Redesigning a minibinder against an EthD domain-containing protein

Our target was an EthD domain-containing protein from Herpotrichiellaceae.

Target sequence: MATKQKVLRVSMYLKRNPNLTEEEFNHYWSHVHGPLVRPLVEKYGILKYTQYHTSSAVQQSTMAAWPELKALDVTPYDGVAEFLVRDNVEGIKRSRDDPFFVEKVRPDEEKFFDVKGMAWTIGWEEVYVLDGKIVSDEEAWRHAP

Starting binder: EEEEEEEEFDEELLDRISEIAEEIFEYWKNGHDFSDFDKELLERYLEIAKNNEFYDYYEEILEEALEKLQ

Predicted starting complex, target first:
């Protein structure tokens, strides 16, 4: 029987490099930078890596279809990089100490987002519905992939 | 089977493909003529991306460059 398990989520909130448009930022992140990160995520046992692209165009079209959302604040960030780990952040820390990260990935970050303006959160994630299906207490920790 | 060969991740290859991806991005951003790119090299990297999960996210940007190259 599966037991309920919490996963730790680290989220990095990004502001695009001021030299890029939103389209350029999203294109670079998806097609140049993201693929550099994937092998390190796998190497160090990070459970999940996602990019959340918070395009103003998607927000505007959503608010046009759902006007009540205009009464709510919008965050000042252009995207969120999220990492899930099982028990602690050691995998993330070790990935950032890896020579490939130091020599290639870290310098590449500065090409598309404002590293000094980055914010972050760390907390527990619990999954209640996955792929449109209710996750029961007996299956709660299956939110990991 | 786990005994089947795992594709070995090659950091040097990743570095090379990513550099090409970055160049493609810069040409796209600045409106440069893509004819400067080596078509055979792009086709080779696209074949790698199509067949190897470690590089498959580069497929789209490589296809974009090849389309613009003619």

Every structure here was predicted, and every change in binding reflects a model's assessment of the interface rather than a measurement.

Round one tried F9->L and E11->I in the binder. F9 had rested on target P39, and E11 on target F100, near the like charge of D98. Computed binding fell sharply, and the model could not place the binder reliably. Relieving charge repulsion apparently did not make up for whatever the pair cost.

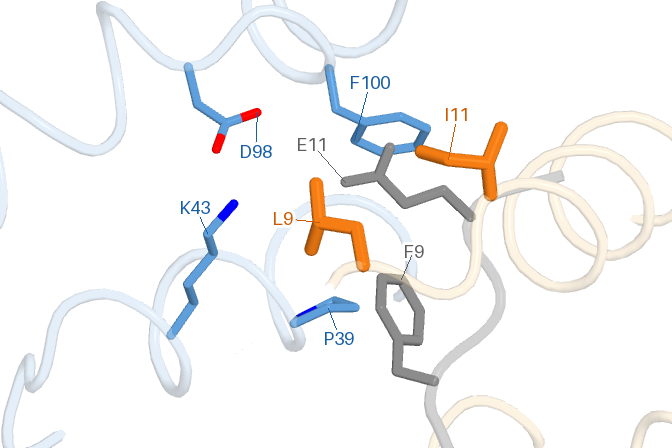
F9->L and E11->I on the earlier pose near target P39 and F100, with old side chains gray, new ones orange and target residues blue. Each close-up shows one of several predicted models, with close polar atoms joined by dashes; the text goes by what most predictions agree on, which may be fewer bonds.

Round two made one replacement, K29->A, where the first helix met target L20 and E24. Computed binding went up, and this became the incumbent. Alanine kept only E24, while binder S18 lost its contacts with target L36 and K104. Those losses hardly explain a gain, though alanine does favor helices.

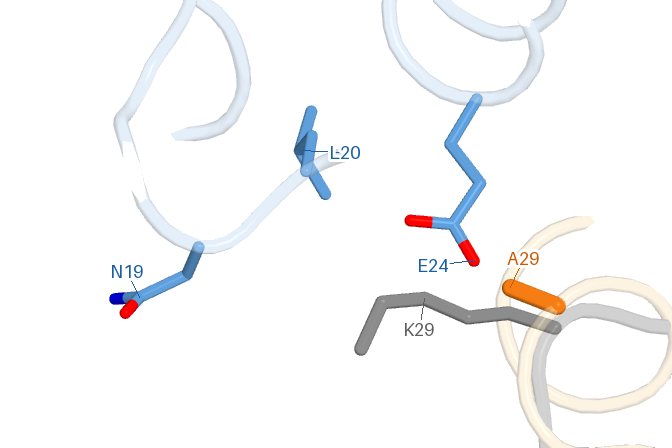
K29->A beside target L20 and E24.

Round three combined A29->K, at target E24, with E60->D, at target H31. Computed binding held steady, so the incumbent stayed. Lysine reached L20 again, aspartate kept H31, and binder S18 regained its hydrogen bond to target K104. Either alanine's advantage was fragile or the aspartate offset its loss.

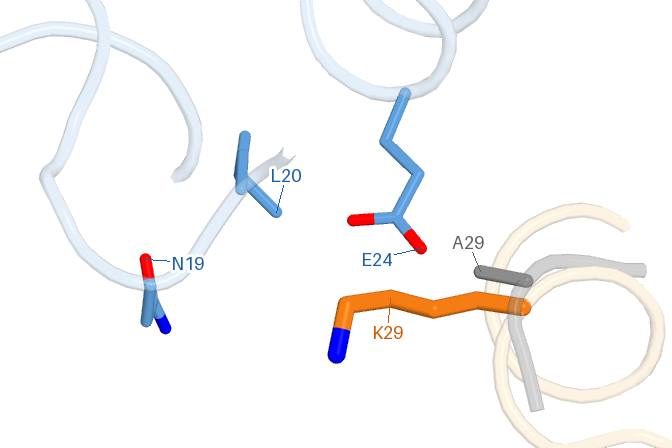
A29->K beside target L20 and E24.

In round four came F25->Y and F54->E. F25 had lain against target E24 and Y28, while F54 grazed P39 and E42. The variant badly underperformed in silico and had no dependable pose. The added hydroxyl may have fitted poorly, or the new glutamate may have repelled E42.

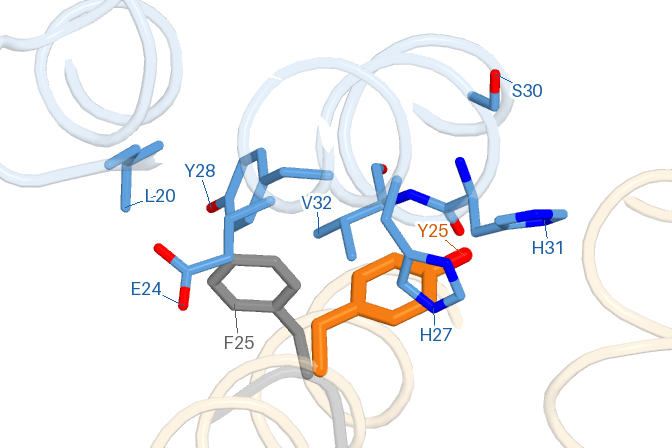
F25->Y on the earlier pose, near target E24, H27 and Y28.

Round five paired F54->V, at that same light contact, with E22->R. E22 had touched target Y28 and formed a salt bridge with K111, close to the acidic D108. Computed binding plunged, leaving the placement uncertain. Arginine might suit D108, but it would face a like charge in K111.

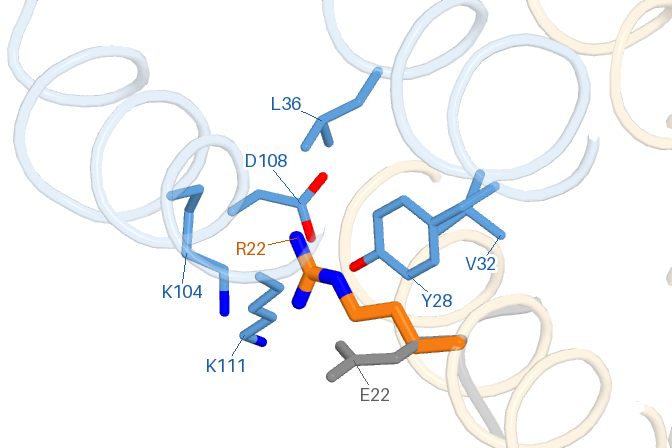
E22->R on the earlier pose, near target Y28, D108 and K111.

Round six tried F54->L with A21->I, whose alanine had just brushed target H31 and V32. Computed binding dropped steeply, with no convincing pose. Isoleucine may have crowded a tight spot. Every variant lacking F54 had also done poorly, so its ring may support the binder's fold, though it was never replaced alone.

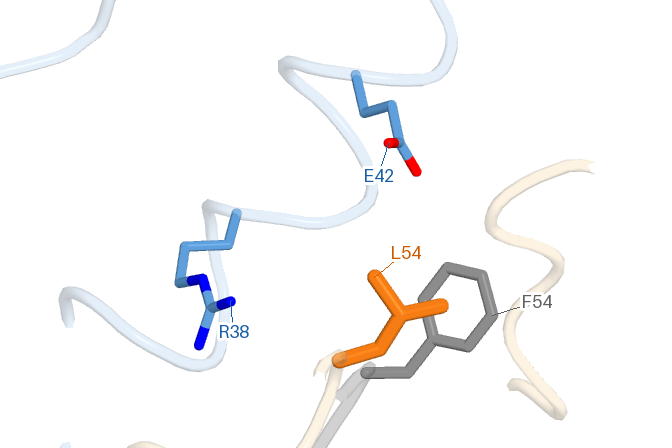
F54->L on the earlier pose, near target R38 and E42.

Round seven tested E3->K, in a loop with no lasting target contact. Computed binding was essentially unchanged, and the incumbent remained. Lysine found no partner either, which probably made the charge reversal immaterial.

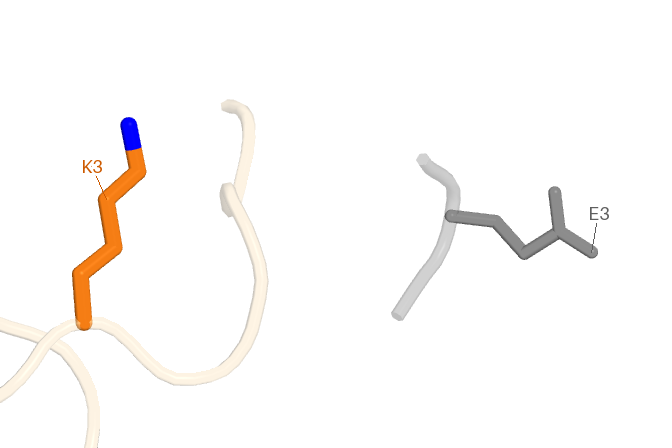
E3->K with the old binder laid onto the new pose, and no target residue close enough to draw.

Round eight brought E11->R, at target F100 and D98, and A21->D, next to target H31 and V32. This pair fell far below the incumbent in silico, without a settled pose. Arginine could in principle complement D98, but aspartate beside a valine risks burying an unpaired charge.

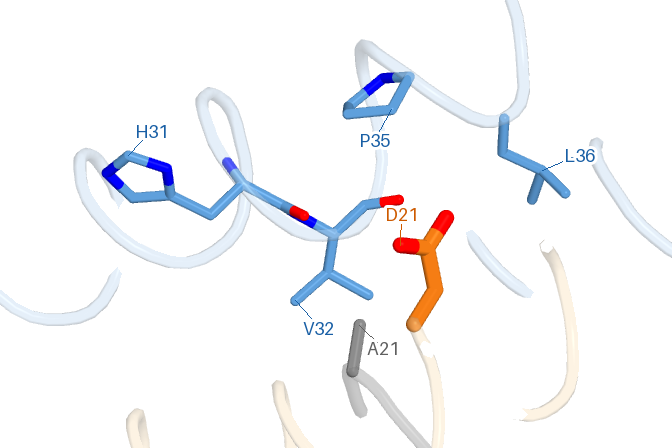
A21->D on the earlier pose, near target H31 and V32.

Round nine revisited E60->D, at target H31, alongside K68->R, which had no steady target contact to lose. Computed binding went far down, and the pose became unreliable. Both replacements were conservative, and D60 had been tolerated in round three, so the contacts offer no explanation.

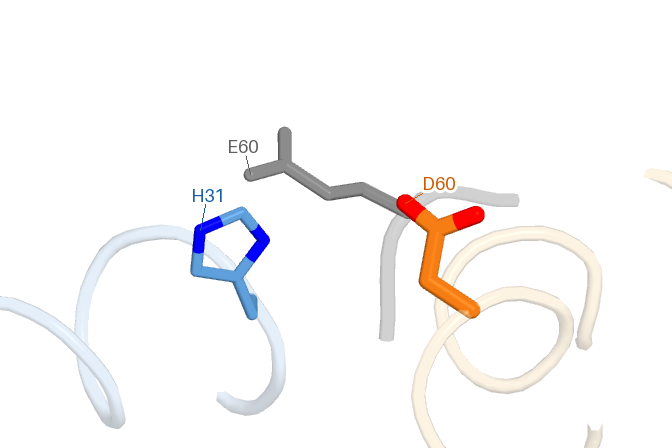
E60->D beside target H31.

Round ten introduced F9->W and L14->F. Both original residues had touched target P39, and L14 also nestled against L36 and F100. The design underperformed heavily in silico, with no trustworthy placement. Larger rings may have overfilled this hydrophobic patch.

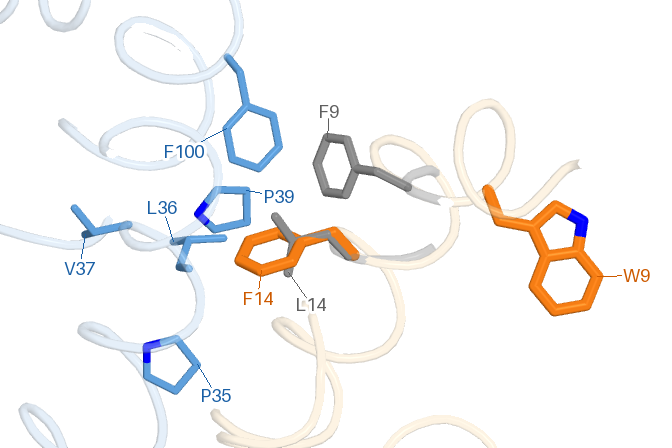
L14->F and F9->W on the earlier pose, near target L36, P39 and F100.

Round eleven took L14->Y, in that same patch, with W28->H, whose tryptophan had covered target E23, E24 and H27. Down went computed binding, by a wide margin, and the pose was in doubt. Tyrosine may have been too bulky, or histidine too small to cover the same surface.

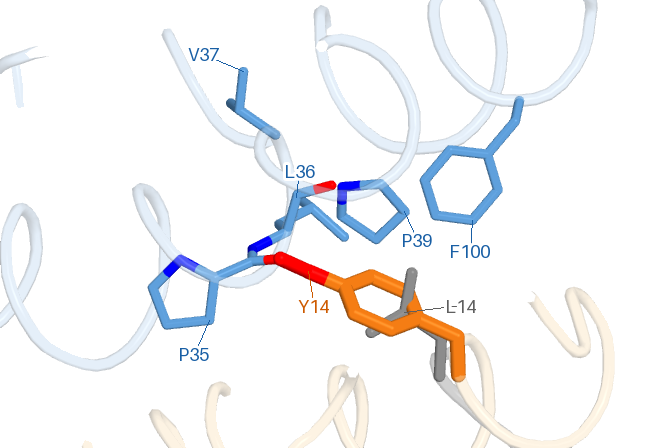
L14->Y near target L36, P39 and F100.

Round twelve moved to the binder's third helix with D56->Q and E64->Y. D56 had formed a salt bridge with target R38, and E64 a hydrogen bond with H27. Computed binding sank a long way, and no firm pose emerged. Disturbing both polar links together may have been too costly.

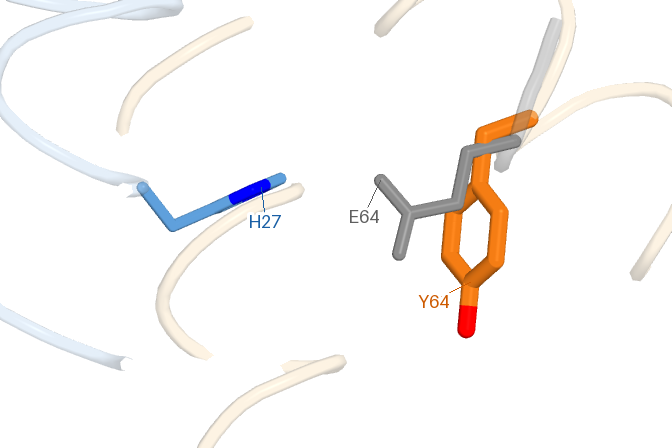
E64->Y beside target H27.

Round thirteen combined F9->H, at target P39, with E53->Q, whose glutamate had hydrogen-bonded to target R38 through the backbone. The incumbent far outperformed it in silico, and its placement was unresolved. Glutamine should permit the same backbone bond, which casts suspicion, without proof, on the more polar ring at position 9.

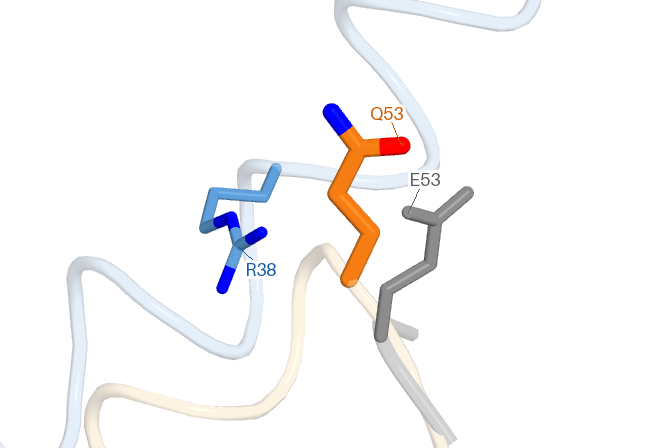
E53->Q on the earlier pose, beside target R38.

Round fourteen tried E53->W, at that backbone bond, and Y57->L, where tyrosine had leaned on target P35 and R38. Computed binding dropped severely, again without a credible pose. Leucine lacks the flat face that suits proline and arginine, although tryptophan could also have distorted the loop.

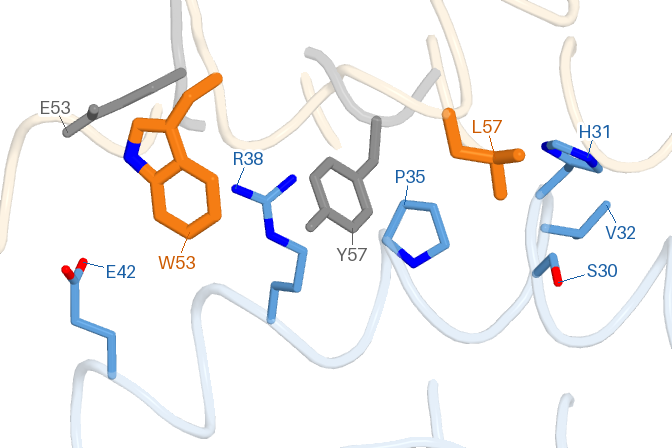
Y57->L and E53->W on the earlier pose, near target P35, R38 and E42.

Round fifteen offered S18->H and D56->S. S18 had only skimmed target V32 and L36, while D56 held the salt bridge to R38. The variant outperformed the incumbent in silico and took its place. Histidine settled against V32, L36 and D108, hydrogen-bonding to the last, and binder A21 now pressed on V32. S56 kept a hydrogen bond to R38. Histidine plausibly filled an underused space, but neither replacement was tested alone.

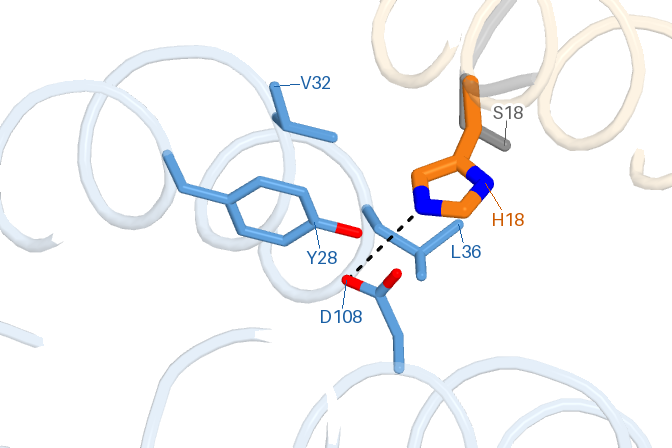
S18->H among target V32, L36 and D108.

Round sixteen joined E3->K, still away from the target, to Y58->F. Y58 had sat on target P35 and hydrogen-bonded to the backbone of L36. Computed binding rose, and both replacements entered the incumbent. Phenylalanine kept P35 and gave up the hydrogen bond, while K3 made no steady contact. Since E3->K alone had been neutral in an earlier design, Y58->F was the likelier cause, perhaps because a hydroxyl was costly to bury there.

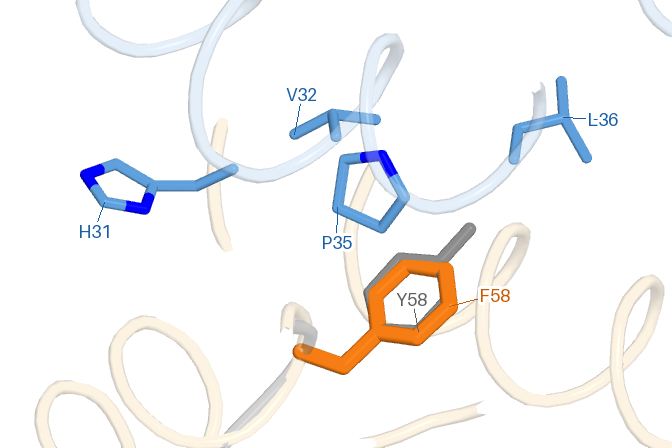
Y58->F near target P35 and L36.

Round seventeen tested E22->W, at target Y28, D108 and K111, with E60->L, at target H31. Computed binding fell substantially. Tryptophan still touched Y28 and K111, but the salt bridge was gone. Leucine kept H31, while neighboring binder I61 lost it. Hydrophobic bulk seemed a poor substitute for these acids.

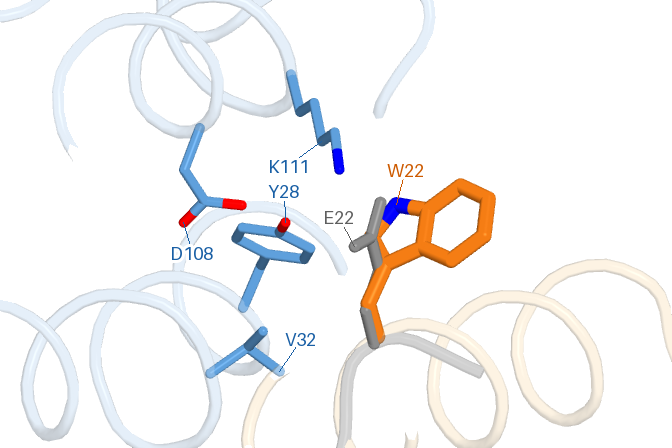
E22->W near target Y28, D108 and K111.

Round eighteen made F9->E, at target P39, and Y57->G, at target P35 and R38. The result underperformed greatly in silico. Glutamate made no stable contact, and glycine scarcely reached its partners. Binder E11 also lost target F100, and binder L14 lost L36 and P39, suggesting that removing the two rings loosened the surrounding interface.

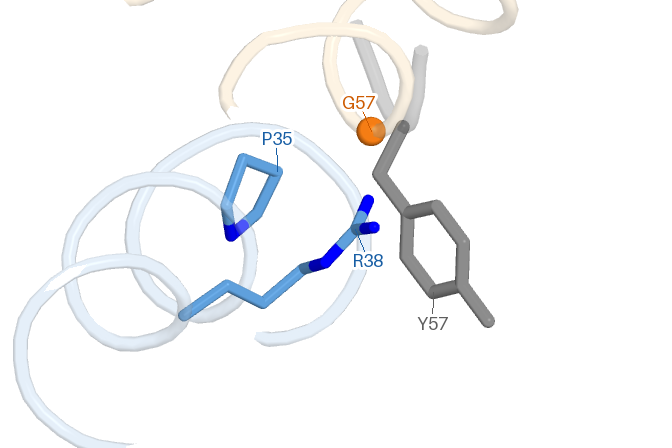
Y57->G beside target P35 and R38.

The best design was therefore the one from round sixteen, carrying E3->K, S18->H, K29->A, D56->S and Y58->F. It far outperformed the start in silico, with a confidently predicted interface.

Final binder: EEKEEEEEFDEELLDRIHEIAEEIFEYWANGHDFSDFDKELLERYLEIAKNNEFYSYFEEILEEALEKLQ

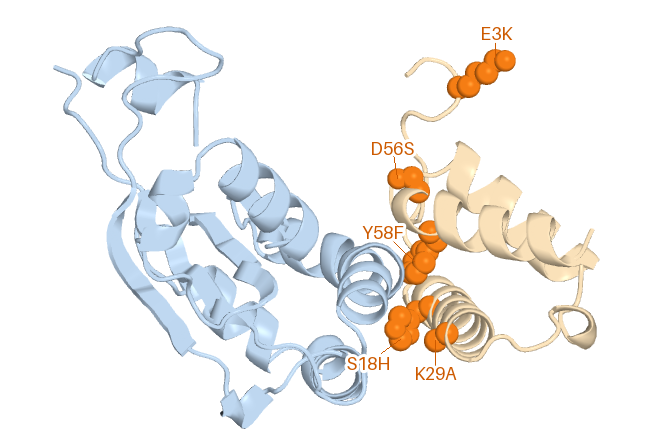
The final complex, with the target pale blue, the binder pale orange and side chains that differ from the start as orange spheres.

So what does this target want? The predictions favored hydrophobic cover for target P35, L36, P39 and F100, supplied by binder F9, L14, F54, Y57 and F58, with F25 and W28 covering the target stretch from E23 to Y28. They favored histidine at binder position 18, reaching target V32, L36 and D108, and alanine at 21 and, less certainly, 29. Polar links completed the interface: binder D15 to target K104, E22 to K111, E64 to H27, and E53 and S56 to R38, where a salt bridge proved dispensable in the model.

The predictions disfavored larger rings at binder position 14, bulk or charge at 21, loss of the acid at 22, and replacement of the aromatics at 9, 25, 28, 54 and 57. Those warnings all came from paired replacements, so each individual position remains a suspect rather than a proven cause.